The target was TsaE, a tRNA threonylcarbamoyladenosine biosynthesis protein from Acidobacteriota.

Target sequence: MTESETQTTRSEAETGAVGRDVAKTLGSGSVVLLSGDLGVGKTAFVRGMAEGLGIDPADVSSPTFTLVQEYRGGRLPLYHVDLYRLKSIEVPDLGLDEITLAGGVTAIEWPDRLPRPFAGAITVRIEHVDASTRTISIE

Starting minibinder sequence: RLSDEEIIEEYTRVYFRILEKRGISVEDPEVKAERREGRRDLRKMSRRQKERYLRIVRKILARQ

This is the structural model for those sequences.
């Protein structure tokens, strides 16, 4: 069963709600790849994922500077990765293989920087429609 | 041995050295916001985690 689903959201809160619903279904070792332009709602989606795992969504912020952030307090740790500033050759230095094997859920922003795909990863594509409206495709 | 604040300052210095080598201006408003929010996030990390991420950005800089 590999059908993709597309939803329309009309606010950051709605985009977060999609992330929350996705995260409620995830188990340890799950990888979520988040693609979309700057400012489209990727971090709002991750904030929703934190909520769905029972993590305080206020703890979530963009990890562009820190590269990797870890949020705890829910049913699984959430690892939040942002590859925006990295070249593909640099990504292995982050140790993502070790992170995903540690258990928990891993959300990766800007996944086209990955040098190799993650088998079994969930791909989420968020696209602008207008100022407040997005489409979210989940595969 | 560096204090927690010295680790944050060194991480910041290395991160922006990487951006400088790539021609990204530290005067861009988005980059300034990254610095402010990111340093806040670093302060929340354990010392061990801060040291780990400092080693990572140093390794990235060395590739430049």
């Amino acid at each position: 069963m590999t059908e993709s689903e597309t939803q329309t959201t009309r606010s950051e809160a709605e985009t977060g709600a999609v992330g929350r619903d996705v995260a409620k279904t995830l188990g340890s070792g799950s990888v979520v790849l988040l693609s979309g332009d700057l400012g489209v709602g990727k971090t709002a989606f991750v904030r929703g994922m934190a909520e769905g795992l029972g993590i305080d969504p206020a703890d979530v912020s963009s990890p562009t500077f820190t590269l990797v952030q870890e949020y705890r307090g829910g049913r699984l740790p959430l690892y939040h990765v942002d590859l925006y500033r990295l070249k593909s050759i640099e990504v292995p230095d982050l140790g993502l293989d070790e992170i995903t094997l540690a258990g928990g859920v891993t959300a990766i922003e800007w996944p086209d920087r990955l040098p190799r795909p993650f088998a079994g990863a969930i791909t989420v594509r968020i696209e602008h429609v207008d100022a407040s409206t997005r489409t979210i495709s989940i595969e | 041995r560096l204090s927690d604040e010295e680790i944050i300052e060194e991480y910041t210095r290395v991160y922006f050295r990487i951006l400088e080598k790539r021609g990204i201006s530290v005067e861009d408003p988005e980059v300034k916001a990254e610095r402010r929010e990111g340093r806040r996030d670093l302060r929340k990390m354990s010392r061990r985690q801060k040291e780990r991420y400092l080693r990572i950005v140093r390794k990235i800089l060395a590739r430049q």

All structures and effects on binding below were computed rather than measured, and are best read as plausible estimates.

## Step 1: Y15M and F16L

Y15M and F16L, in the binder's first helix, were predicted to strengthen binding, and this variant became the incumbent. Both aromatic rings had rested against the target's F65. M15 kept that contact while L16 only grazed it, and the binder's R35 replaced R39 against F65. Binder residues Y11 and E37 also gained packing on the target's T66 and S61, respectively. Smaller side chains may have let the helices settle around F65, though neither mutation was tested alone.

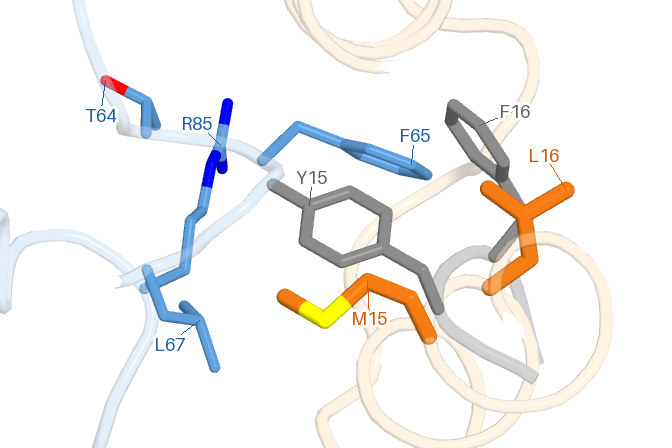
Y15M and F16L near the target's T64, F65, L67 and R85, with old side chains gray, new ones orange and target residues blue. Dashes in these pictures mark polar contacts in a single prediction; the description keeps to bonds found in a majority of the models.

## Step 2: R22F and L42G

Combining R22F in helix 1 with L42G in helix 2 was expected to hurt greatly, and the pair was dropped. R22 had formed a salt bridge with the target's E90, and L42 had covered the target's T66. The variant could not be placed reliably, so its contacts were unknown. Phenylalanine cannot form a salt bridge, and glycine removes packing and tends to loosen helices, so either could have been responsible.

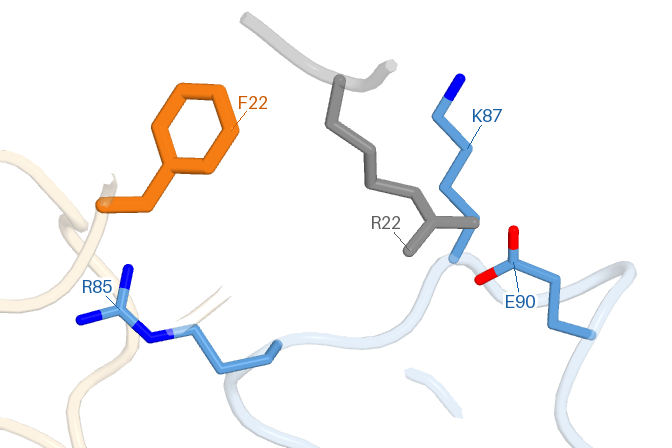
R22F laid onto the earlier design's pose, beside the target's R85, K87 and E90.

## Step 3: R22E and R63M

With R22E and, near the binder's C terminus, R63M, the modelled interface deteriorated sharply, and the incumbent stayed. Position 22 left the target's K87 and E90 to pair with its R85, which lost its contacts with the binder's L19 and E34. Position 63 traded a salt bridge to the target's D93 for packing on K87. The new glutamate may have competed with E34 for R85, although the lost bridge at 63 could also have mattered.

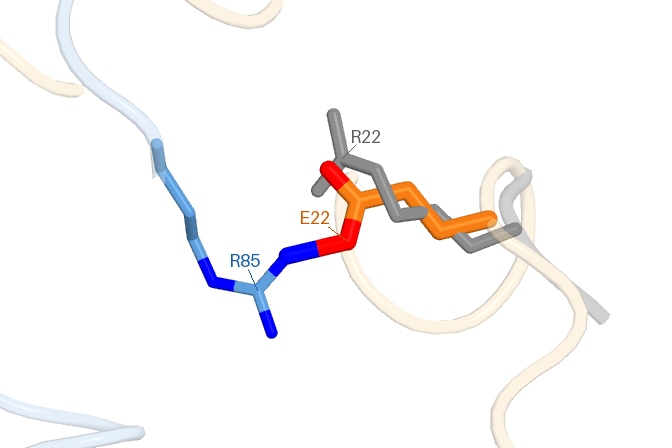
R22E and the target's R85, with the old binder laid onto the new pose.

## Step 4: E30D and R35S

The helix 2 mutations E30D and R35S left predicted binding about the same and were not kept. Neither acid at position 30 made a lasting contact, while serine at 35 still touched the target's F65. Arginine's length and charge therefore seemed dispensable there.

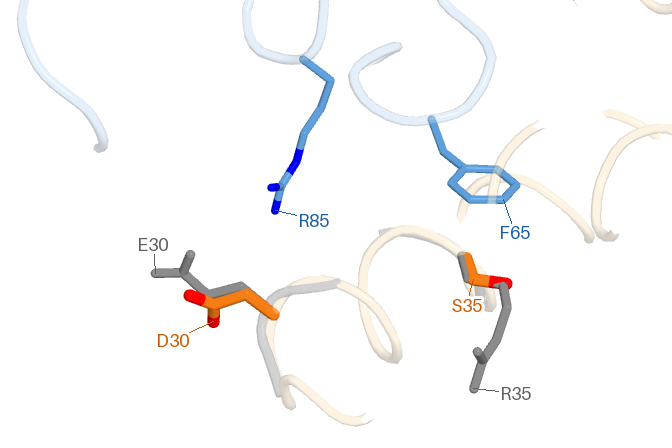
R35S and E30D, shown with the target's F65 and R85.

## Step 5: R22K and I60A

R22K, together with I60A in helix 3, was predicted to weaken binding greatly and was discarded. Lysine preserved the salt bridge to the target's E90 but not the packing on K87. I60 had lain against the target's E90 and D93, whereas alanine scarcely reached D93. The binder's E37 also lost hold of the target's S61 and S62. Retaining charge was apparently not enough when so much packing disappeared.

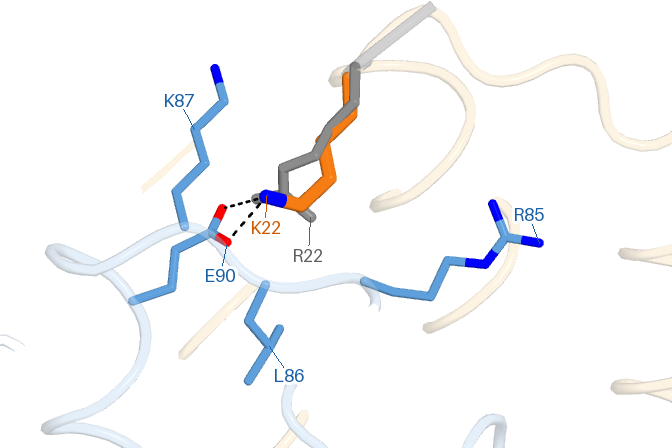
R22K among the target's R85, L86, K87 and E90.

## Step 6: R35P

On its own, R35P was expected to hurt severely, so the incumbent stood. Arginine had leaned on the target's F65, but the proline variant yielded no trustworthy placement. Since serine had been tolerated here, the likely cause lay in the backbone: proline lacks the amide hydrogen that a helix needs and could have distorted helix 2.

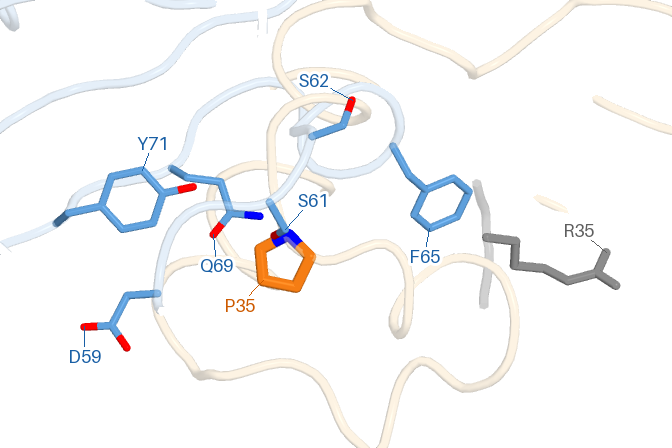
R35P laid onto the earlier design's pose, with target residues including S61, S62, F65 and Q69.

## Step 7: E30R and D41N

E30R and D41N, both in helix 2, improved the modelled interface and were carried forward. Unlike E30, R30 brushed the target's L38 and Y84. N41 reproduced the aspartate's hydrogen bonds to the target's S61 and Q69. These small differences did not clearly explain the gain. Removing two negative charges may have suited a site with several acidic residues, but neither mutation could be credited separately.

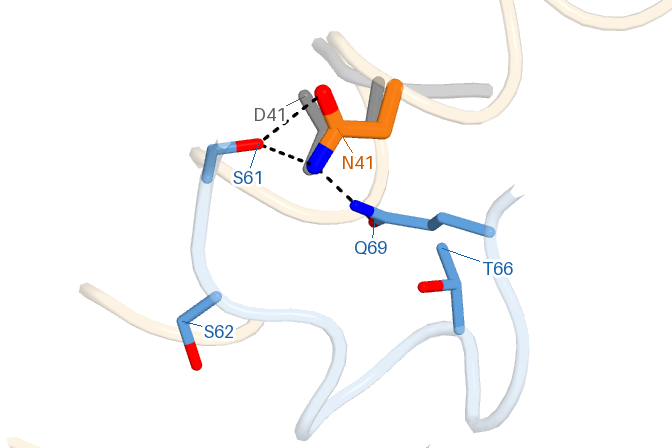
D41N beside the target's S61, S62, T66 and Q69.

## Step 8: L19I

L19I in helix 1 made no appreciable difference to predicted binding, and leucine was retained. Both isomers lay against the target's R85. That arginine gained a contact with the binder's M15 and lost one with I24, suggesting that packing had merely been redistributed.

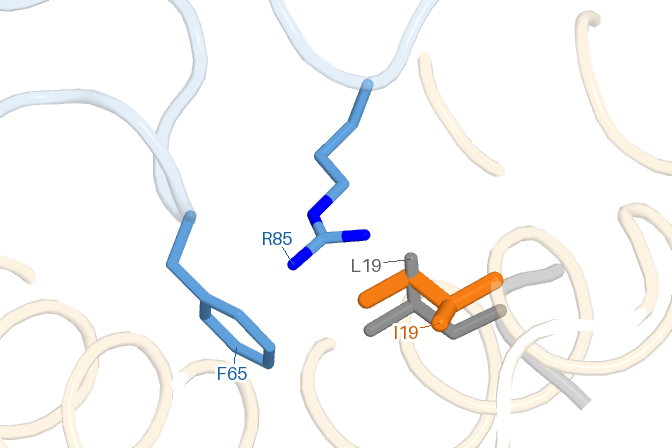
L19I near the target's F65 and R85.

## Step 9: R35Y and M45Y

Introducing R35Y in helix 2 and M45Y in the following loop made the modelled interface deteriorate badly, and neither was adopted. Y35 still met the target's F65. Position 45, however, moved from the target's T66 to Q69, and the binder's Q49 lost its hydrogen bond to the target's E70. This pointed to a poor fit for the rigid ring at 45, without clearing Y35.

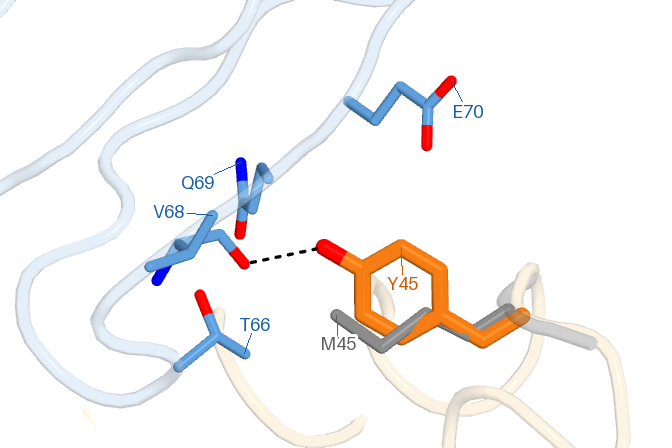
M45Y with the target's T66, V68, Q69 and E70.

## Step 10: R22E and V57M

Pairing R22E with V57M in helix 3 was predicted to weaken binding substantially, leaving the incumbent in place. M57 made fuller contact with the target's L67 than valine had, but the binder shifted. Position 22 again abandoned the target's E90 for a salt bridge with R85, which lost its packing against the binder's L19 and I24. Two similar results with different partners made the glutamate the likelier cause.

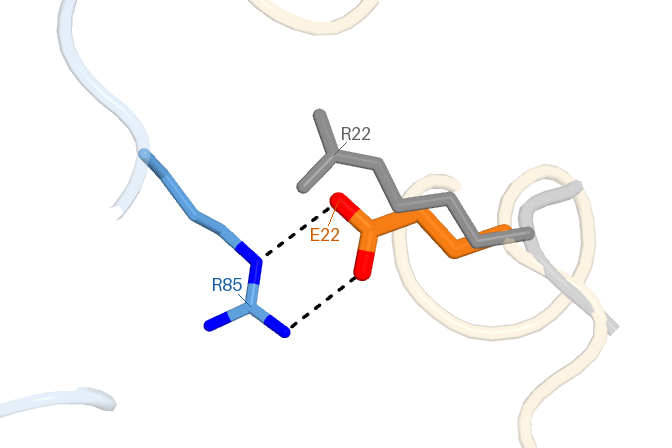
R22E beside the target's R85, with the old binder superimposed on the new pose.

## Step 11: E34R and E37T

E34R and E37T in helix 2 were expected to hurt considerably and were rejected. R34 still touched the target's T64, but the salt bridge to R85 was gone, presumably replaced by repulsion between like charges. The shorter T37 hardly reached the target's S61, to which E37 had hydrogen bonded. Either lost polar contact could have contributed.

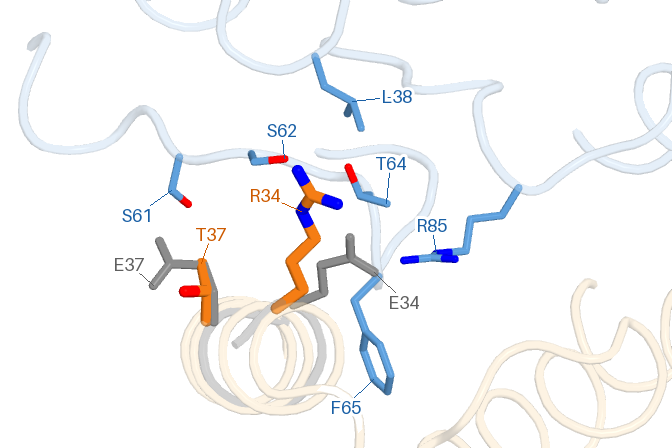
E34R and E37T with target residues including S61, T64, F65 and R85.

## Step 12: T12L

The helix 1 mutation T12L was predicted to weaken binding, so threonine stayed. Leucine pressed against the target's F65, which threonine had only skimmed, and the binder's L19 and E34 also gained contact with that ring. Meanwhile, the binder's I24 parted from the target's R85. Extra bulk around F65 may have disturbed the neighbouring fit, showing why added contact need not help.

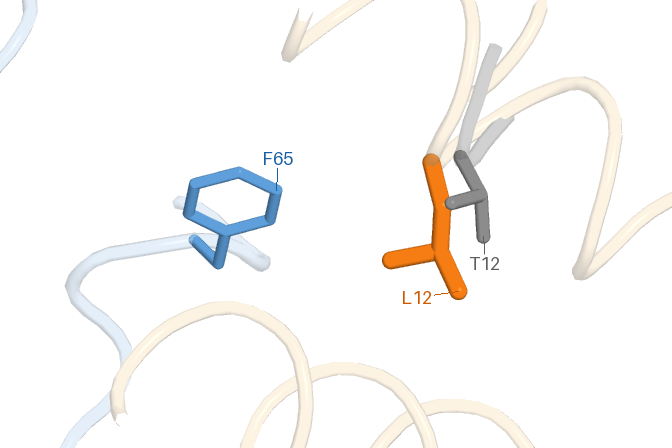
T12L next to the target's F65.

## Step 13: I24L and E34D

With I24L in the loop after helix 1 and E34D in helix 2, the modelled interface deteriorated, and both were set aside. L24 kept the packing on the target's R85, and D34 kept the salt bridge to it while also touching F65. The binder's R22 stopped packing against the target's K87. The shorter acid may have strained the geometry, but the contacts offered no clear explanation.

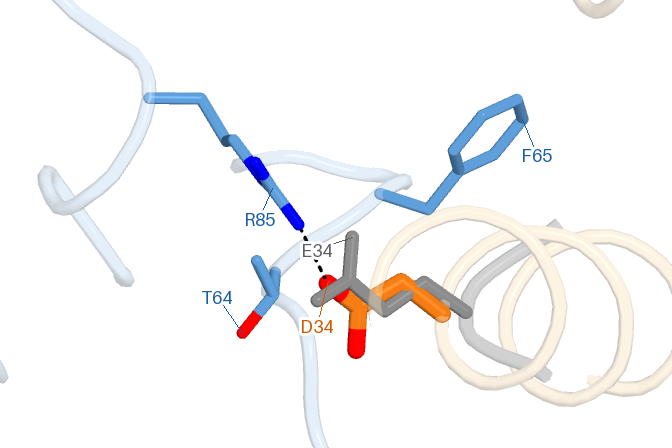
E34D with the target's T64, F65 and R85.

## Step 14: M15V

M15V in helix 1 was expected to hurt, and the incumbent kept its methionine. Valine still contacted the target's F65, but the binder's I24 lost the target's R85. Short, branched and less favourable in helices, valine may have lacked the flexible reach that also distinguished methionine from the original tyrosine.

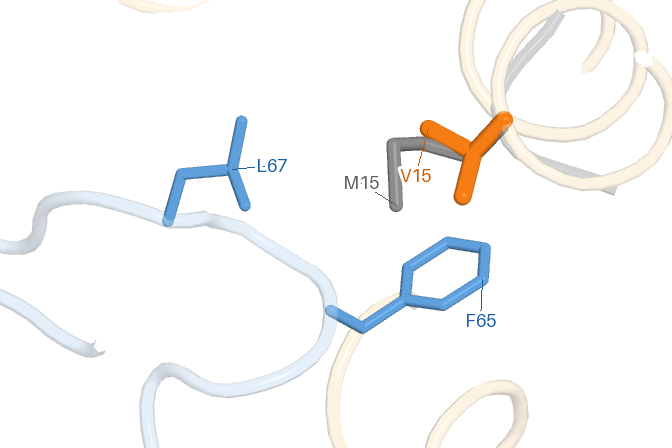
M15V near the target's F65 and L67.

## Step 15: R22H

R22H, at the end of helix 1, was predicted to strengthen binding and gave the new incumbent. Histidine preserved the hydrogen bond to the backbone of the target's R85 and the packing on K87. It replaced the salt bridge to E90 with a hydrogen bond and packing. Being largely neutral, it probably escaped the repulsion from K87 that arginine had faced. The binder's I60 and R63 also gained contacts with the target's L86 and E90, respectively, although the binder's Q64 lost its hydrogen bond to E90.

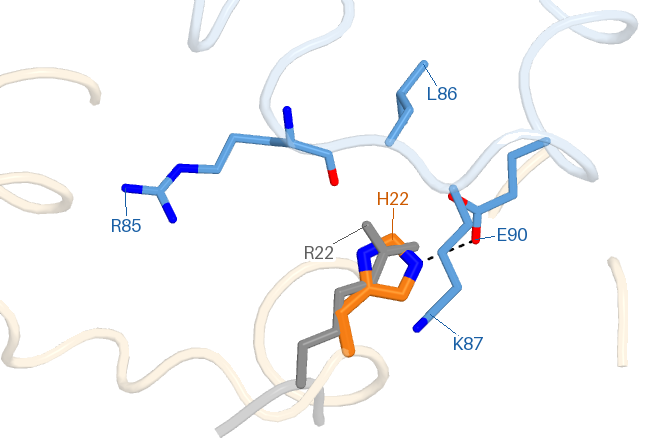
R22H among the target's R85, L86, K87 and E90.

## Step 16: R35K and K59R

R35K in helix 2 and K59R in helix 3 left the modelled interface about as good as before and were not carried forward. K35 lay against the target's F65 as arginine had. R59 packed against the target's D93 and hydrogen bonded to its backbone, where lysine had made only glancing contact, yet the pair brought no evident benefit.

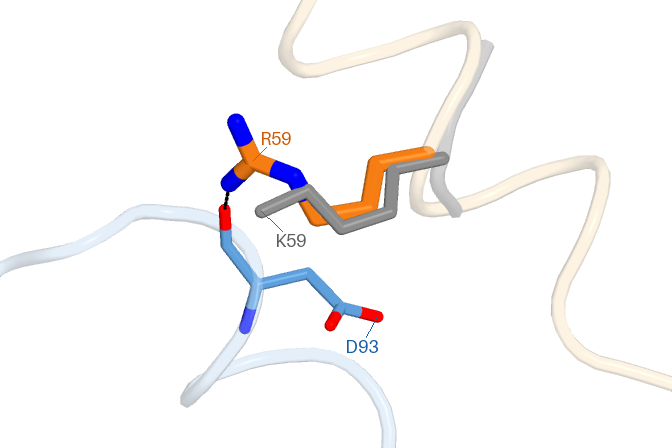
K59R beside the target's D93.

## The resulting design

The best design carried Y15M, F16L, R22H, E30R and D41N. It was predicted to bind far more strongly than the starting design, and its interface was modelled with confidence.

Final sequence: RLSDEEIIEEYTRVMLRILEKHGISVEDPRVKAERREGRRNLRKMSRRQKERYLRIVRKILARQ

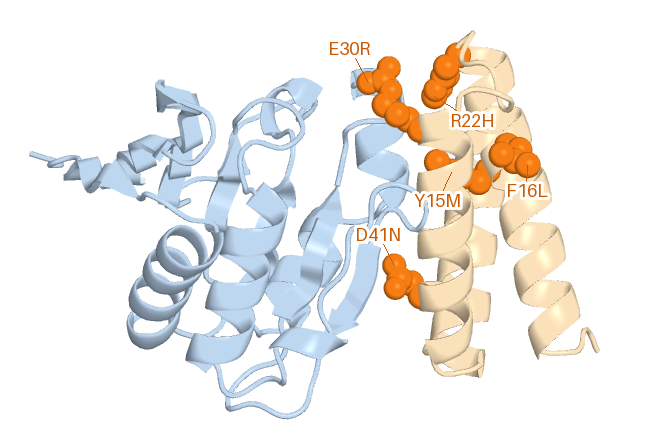
The whole final complex, with the target pale blue, the binder pale orange and side chains that differ from the start as orange spheres.

Around the target's F65, the predictions favoured moderately sized aliphatic side chains, M15 and L16, with a small T12 alongside. Binder position 35 tolerated arginine, lysine or serine. Y11, which was never varied, hydrogen bonded to the backbone of the target's F65 and T66.

At the target's R85, they favoured a glutamate at binder position 34, with hydrophobic support from leucine or isoleucine at 19 and from I24. Position 22 did best as histidine, which could hydrogen bond to the target's E90 without placing a full positive charge beside K87. The binder's polar E37, N41 and Q49 served the target's S61, S62, Q69 and E70. Its hydrophobic L42, M45 and I60 supplied packing, and its R63 paired with the target's D93, although none of these was tested alone.

The predictions disfavoured proline at binder position 35, leucine at 12 and valine at 15. On the less certain evidence of paired mutations, they also argued against glutamate at 22, arginine at 34, tyrosine at 45 and trimming the side chains at 42 or 60.